Substitutions in a minibinder against SarZ

The starting design was a 73-residue, three-helix minibinder set against the HTH-type transcriptional regulator SarZ from Dysgonomonas.

Target: MRDVSISEKKFAQVDDLLWEIITLLTRKKTEILDEFDLTMAQYDILVAICHFSDNKEEIIQIDLAEKAHKNPMTTSTILKNLEQRKFIKRQRGLVNTRTVKVNLTQAGKNFYISVKQRIDEVSAELFKNINHKHFTSQLLILSDELNKLNN

Starting design: DEPLSKEENEEFESAISSYLSEIAGSDDIEESFEQIRQILVVLVKVNPSDSVFYSIMMNIFQVLDVLREKLKQ

This is the structural model for those sequences.
Amino acid sequence: MRDVSISEKKFAQVDDLLWEIITLLTRKKTEILDEFDLTMAQYDILVAICHFSDNKEEIIQIDLAEKAHKNPMTTSTILKNLEQRKFIKRQRGLVNTRTVKVNLTQAGKNFYISVKQRIDEVSAELFKNINHKHFTSQLLILSDELNKLNN
Amino acid sequence: DEPLSKEENEEFESAISSYLSEIAGSDDIEESFEQIRQILVVLVKVNPSDSVFYSIMMNIFQVLDVLREKLKQ
């Protein structure tokens, strides 16, 4: 039976620590989104809407489902919520009446900016003592070493 | 090299975020890890603003979490 301290039990191996970091970061993002009454899935759809809007592309509901990797029913439910909150408007297509067009409102854009700003502030605090190039380069070195083992 | 303008940083962030979203939806896990590696290479070379770096890195870790869930299946 392995005698493990609290510190050792929590971080028994380097790979366990890396996965724990990923878990904690995802949980932190979820906590931030909760402050705005958003689930991760709702945020993913909002991000997709903003990406299409920033690229000046027409936004079709079915394309949002594909972009965000959500099934169509989940996407429809999320869009209904965003529409009720006045962040988007939905409109049936003129040529193909089975399509649903989505338009981002100014309130929706402002809301997205507020959410993203909050996420960025927390991210800045998390990474403030990390050298960007050094950190990224070390990840690349580890990736290269792992690739060598698989060859 | 020269710092990116605000507009260049925003365009870079948007492009990388879109690419990460595509990776998150892919069924090819080995290719997904290689694509993330390529993003890290570009991140070092482009050297975006601090805020863009933080945003991209958080998104990378989130995609890694998605890939971990796919590996469990």

Helix 3 supplied most of the interface, laying Met57, Met58 and Phe61 on a hydrophobic patch formed by target Ile22, Leu25, Phe127 and Phe135. Helix 2 followed the target's C-terminal helix around Leu140, while helix 1 made polar contacts with target Lys67, His69 and Lys116.

All structures and changes in binding were computed, with nothing measured at the bench. Each round made substitutions in the parent sequence, meaning the best design up to that point.

Round 1. With Y54S, the binder was predicted to outperform the starting design by a wide margin. Serine kept the tyrosine's packing on target Ser123 and Phe127 but gave up Ala124 and His132, and neighbouring binder Ser55 gained a hydrogen bond to target Asp120. The ring had probably crowded helix 3 against this surface. Y54S was carried forward.

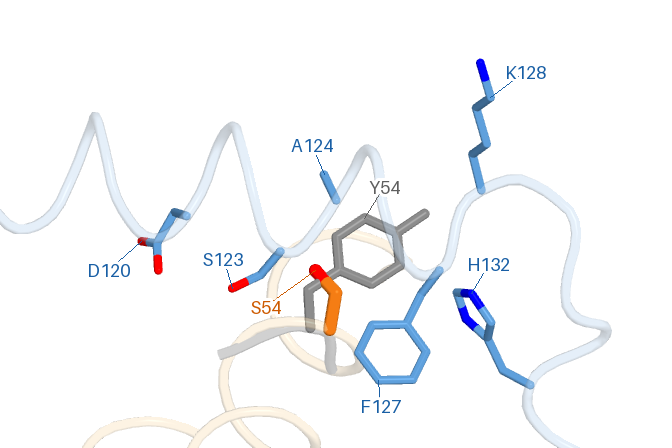
Y54S beside target Ser123, Phe127 and His132, with the old side chain gray, the new one orange and target residues blue. In every panel, a dashed line is a polar contact in that particular model; the text follows the consensus of the predictions, so the two can differ.

Round 2. Under S18P, predicted affinity held steady. This helix 1 position exchanged a hydrogen bond to target Lys67 for packing on His51, apparently an even trade, and the parent sequence stayed.

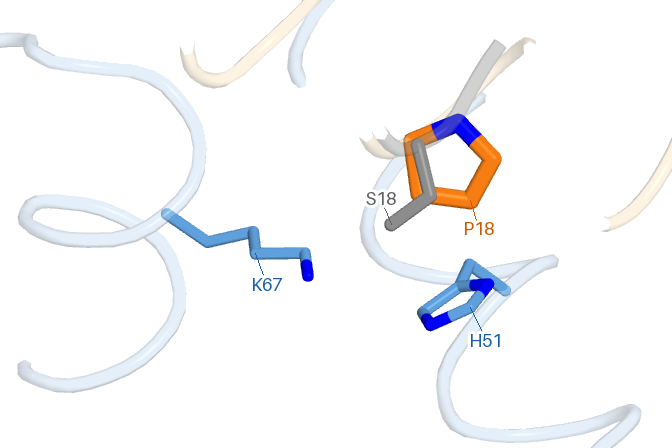
S18P with target His51 and Lys67.

Round 3. When the binder carried V41R, V44E and S21V, its modelled affinity rose. On helix 2, Arg41 still lay on target Leu140 and added a salt bridge to Asp144. Glu44 traded packing on target Lys133 and Thr136 for Ser137 and Leu140, hydrogen bonding to Ser137 and, through its backbone, Lys133. On helix 1, Val21 replaced a backbone hydrogen bond to target His69 with packing on Asp44, Val47 and Ala68. Any could have helped, and all were kept.

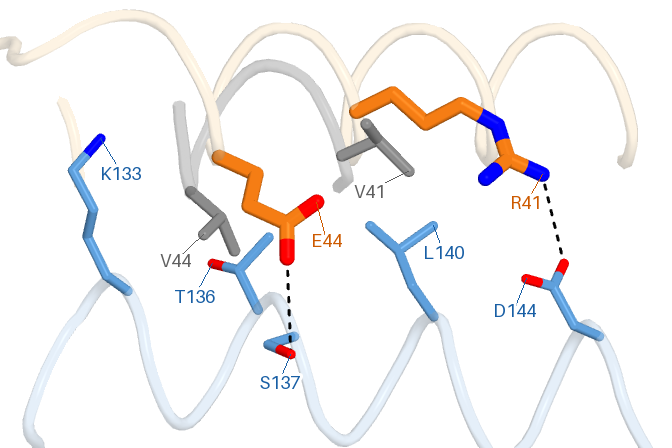
V44E and V41R with target Lys133, Ser137, Leu140 and Asp144.

Round 4. When E22P and F53K entered the parent sequence, computed binding declined sharply. Pro22 contacted target His69 in place of the glutamate's salt bridge to Lys67. Lys53 stayed on target His132, but binder Glu44 lost its hydrogen bonds. Proline may have strained helix 1, or lysine may have sat poorly near target Lys133. Neither was kept.

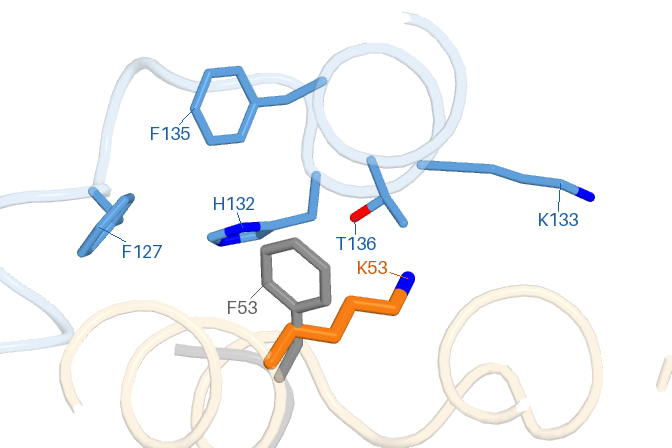
F53K with target Phe127, His132 and Lys133.

Round 5. The V46A, D50L and R68K variant engaged the target less strongly in the model than the parent sequence did. Ala46, in a loop, lost a glancing contact with target Lys133. On helix 3, Leu50 added target Ala124 to His132, and Lys68 stayed on target Trp19 while hydrogen bonding to Thr23. These contacts did not clearly explain the decline, and the variant was dropped.

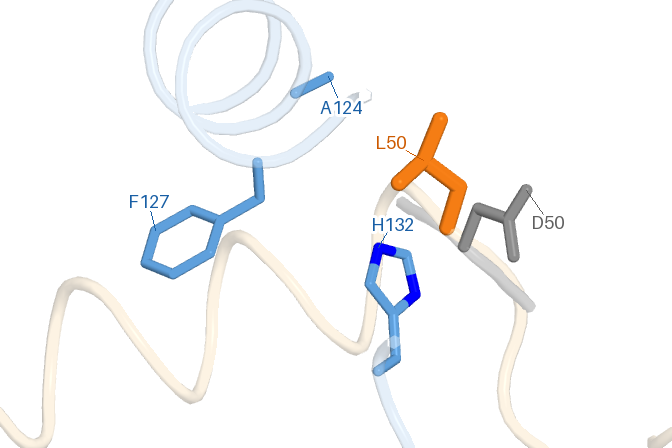
D50L with target Ala124, Phe127 and His132.

Round 6. S54N with N59Y was expected to leave binding as it was. Asn54 preserved the serine's packing and hydrogen bonded to target His132. Tyr59 gave up a hydrogen bond to target Lys29 for one to Asp44, also reaching Tyr43 and Val47. Binder Ser55 and Asp65 lost hydrogen bonds, perhaps cancelling the gains. The parent sequence stood.

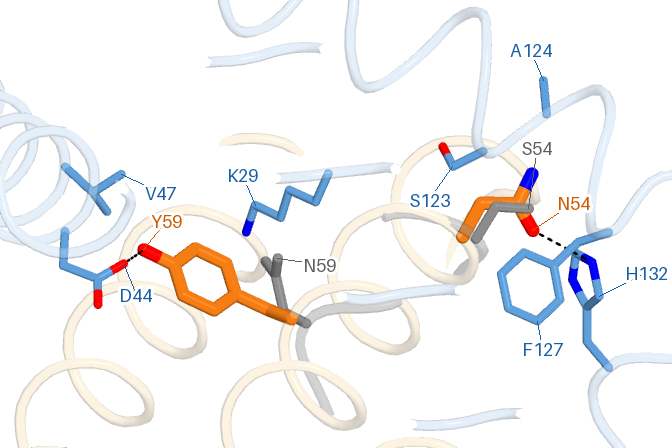
S54N and N59Y with target Lys29, Asp44, Val47 and His132.

Round 7. Against S18E, E44L and S54Y together, the parent sequence remained much the better predicted binder. Glu18 gained a salt bridge to target Lys67, while Leu44 packed more broadly but lost the hydrogen bond to target Ser137. Tyr54 returned to its original contacts, and round 1 made it the likeliest cause.

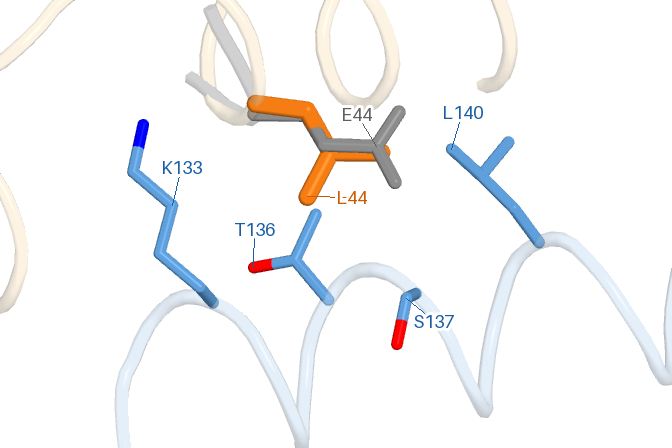
E44L with target Lys133, Thr136, Ser137 and Leu140.

Round 8. Under A15K, L40F and D65M, computed affinity went down. Lys15, like the alanine, only grazed target His51, and Phe40 added target Leu139. Met65 still rested on target Ile22 and Thr26 but lacked the aspartate's hydrogen bond to Thr26. Binder Glu44 also lost its hydrogen bonds, so polar losses may have outweighed the extra packing. None was retained.

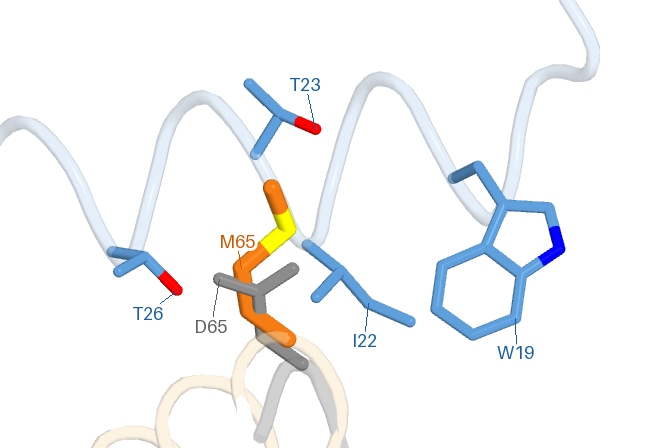
D65M with target Ile22, Thr23 and Thr26.

Round 9. With the binder carrying S18F and F53A, predicted affinity rose. Where serine had met only target His51, Phe18 spread across Ala48, His51 and Phe52, a plausible site for a ring. Ala53 maintained the contact with target His132 using far less bulk, possibly easing the approach of helix 3. Both joined the parent sequence.

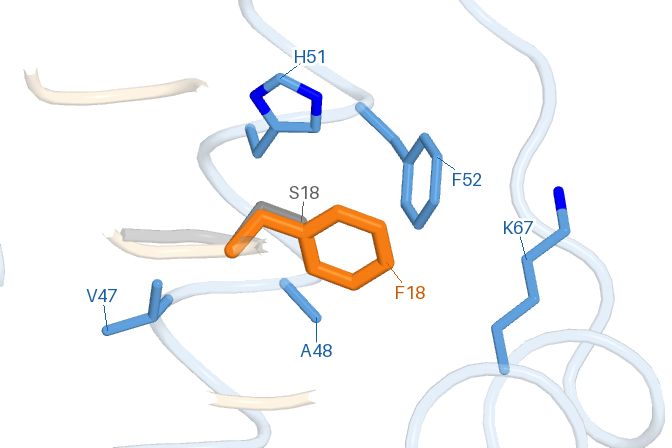
S18F with target Ala48, His51 and Phe52.

Round 10. When F18E and D65Y were introduced, modelled binding held steady. Glu18 covered the same target residues as the ring had. Tyr65 lost the hydrogen bond to target Thr26 but added packing on Thr23, so that bond appeared replaceable. Neither was adopted.

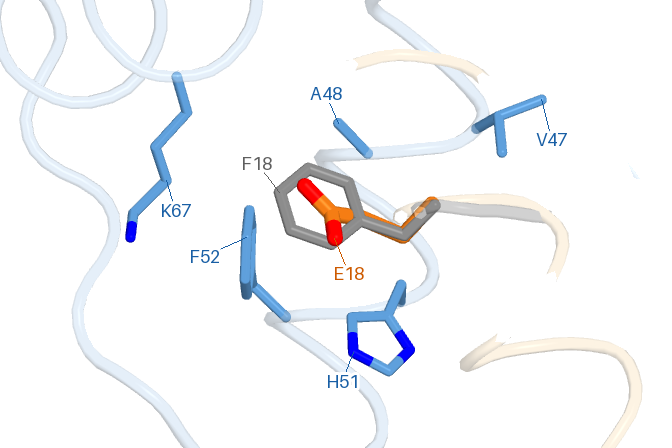
F18E with target Ala48, His51 and Phe52.

Round 11. The R37V variant was predicted to engage the target about as strongly as the parent sequence. Arginine had lain on target Ser143 and paired with Asp144, whereas valine merely brushed Leu140 and Ser143. Binder Arg41 also paired with that aspartate, which may have covered the loss. Arg37 stayed.

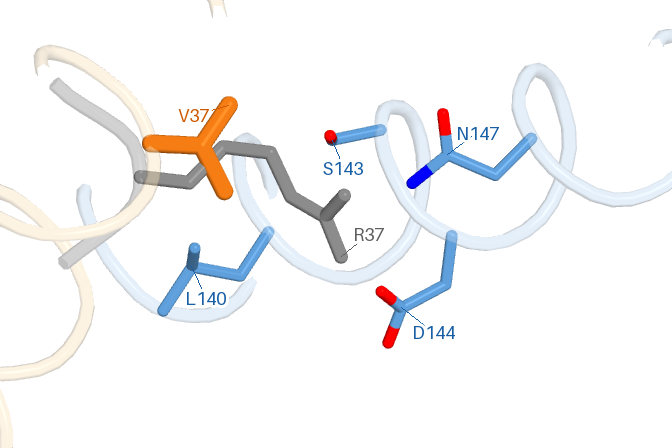
R37V with target Leu140, Ser143 and Asp144.

Round 12. S14A with A53L was expected to weaken binding. Ala14, on helix 1, lacked the hydroxyl that had bonded to target His51, and Leu53 added bulk at target His132 without finding another partner. Either could have been responsible, and both were discarded.

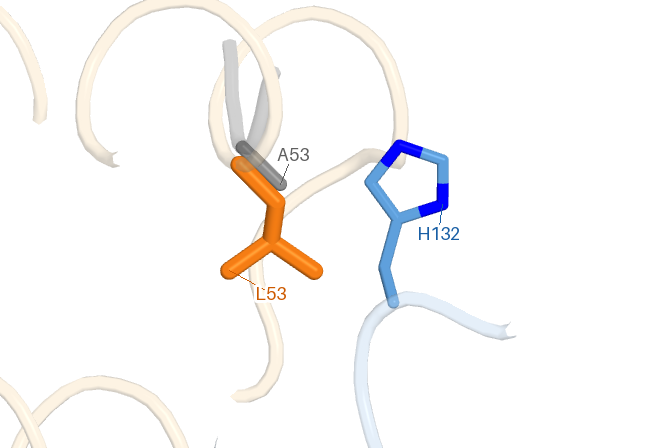
A53L with target His132.

Round 13. With V21L, A53V and S54A, the variant fell far behind the parent sequence in predicted binding. Leu21 kept target Asp44 but exchanged Val47 and Ala68 for Ala48. Val53 remained on target His132, while Ala54 lost the hydrogen bond that serine by then made to that histidine. Extra bulk and a missing hydroxyl were both plausible causes. The set was dropped.

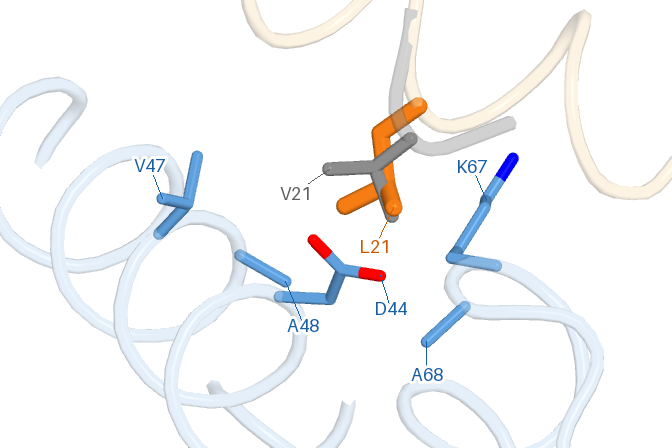
V21L with target Asp44, Val47, Ala48 and Ala68.

Round 14. Under F18E alone, computed affinity was about unchanged. Glutamate again took over the packing on target Ala48, His51 and Phe52. The ring therefore seemed dispensable, hinting that F53A mattered in round 9, although it was never tested alone. Phe18 stayed.

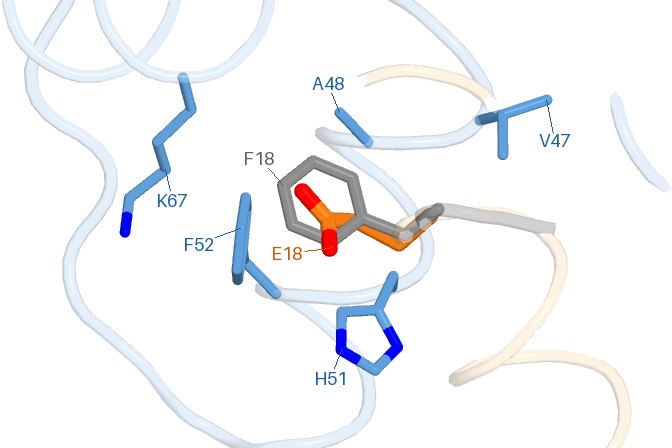
F18E with target Val47, Ala48, His51 and Phe52.

Round 15. When the binder carried E13T, S14Q and E30S, its predicted affinity held level. Thr13 lost the salt bridge to target Lys116 but also removed a negative charge near Asp120. Gln14 replaced the hydrogen bond to target His51 with bonds to Tyr112 and the Val47 backbone. Binder position 30 made no lasting contact either way. The parent sequence was retained.

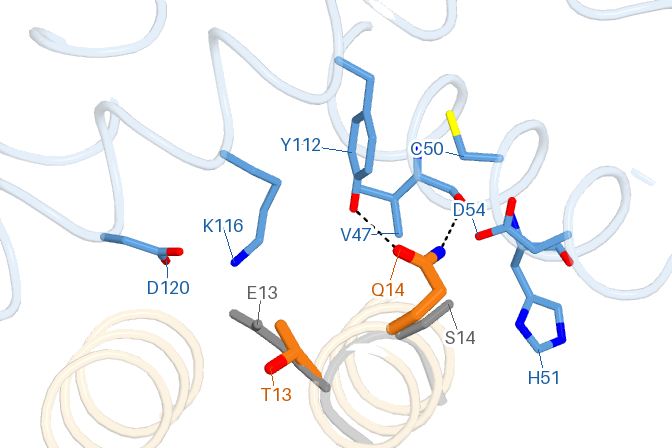
S14Q and E13T with target Val47, His51, Tyr112 and Lys116.

Round 16. When F61L was introduced, modelled binding stayed about the same. Leucine kept target Leu25 but no longer reached Ile22 or Phe135. New backbone hydrogen bonds from binder Leu43 and Val46 to target Lys133 may have compensated, though other contacts were lost too. Phe61 remained.

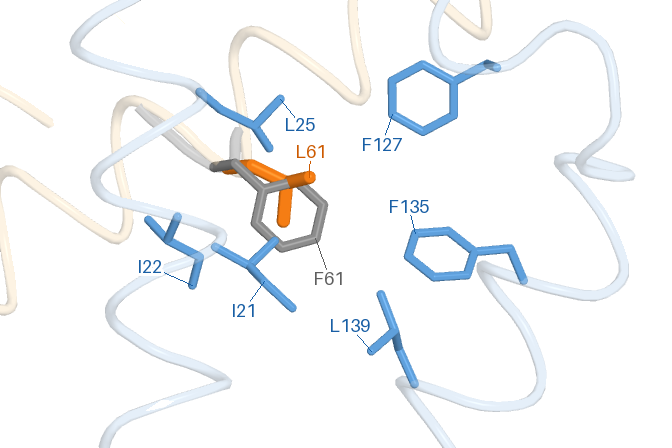
F61L with target Ile22, Leu25 and Phe135.

Round 17. The S14K and E22Q variant engaged the target about as strongly as the parent sequence in the prediction. Lys14 swapped the hydrogen bond to target His51 for a salt bridge to Asp54. Gln22 turned faint contacts with target Lys67 and His69 into hydrogen bonds. With no net benefit, neither was kept.

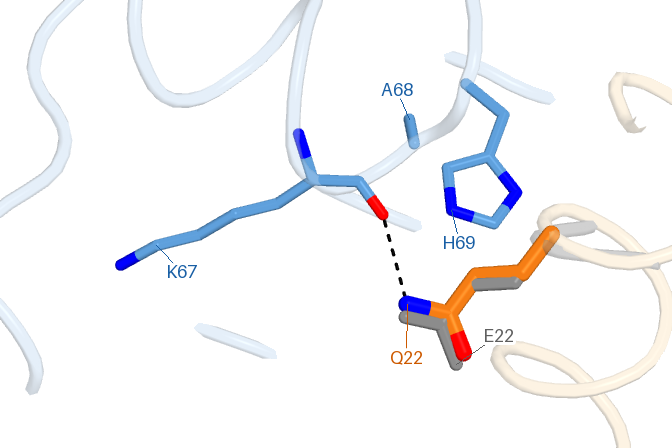
E22Q with target Lys67, Ala68 and His69.

The best design came from round 9 and carried S18F, S21V, V41R, V44E, F53A and Y54S. It was predicted to bind far better than the start, with a confidently modelled interface.

Final design: DEPLSKEENEEFESAISFYLVEIAGSDDIEESFEQIRQILRVLEKVNPSDSVASSIMMNIFQVLDVLREKLKQ

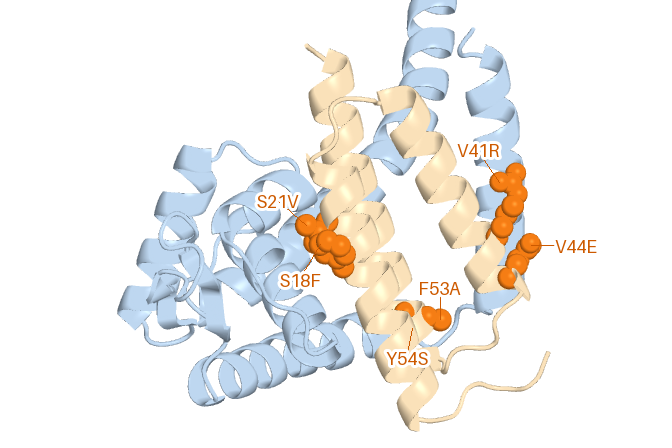
The final complex, with the target pale blue, the binder pale orange and side chains that differ from the start as orange spheres.

The predictions favored a helix 3 that was compact near target Ser123, Phe127 and His132, with alanine at binder position 53 and serine at 54. Y54S was the only gain traced to a single substitution. Further along, hydrophobic Met57 and Phe61 covered the patch around target Leu25 and Phe135, with leucine tolerated at 61. Polar Gln62, Asp65 and Arg68 bonded to target Lys29, Thr26 and Thr23, respectively.

On helix 2, the favored arrangement combined Leu40 with Arg41 and Glu44, long side chains that could lie on target Leu140 while reaching Asp144 and Ser137. On helix 1, it paired valine at 21 with a polar residue at 14, while position 18 was permissive.

The clearest thing to avoid was tyrosine at binder position 54. Predicted binding also fell with lysine, leucine or valine at 53, proline at 22, and alanine at 14 or 54, although each came with other substitutions. Added contacts alone were a poor guide to predicted affinity.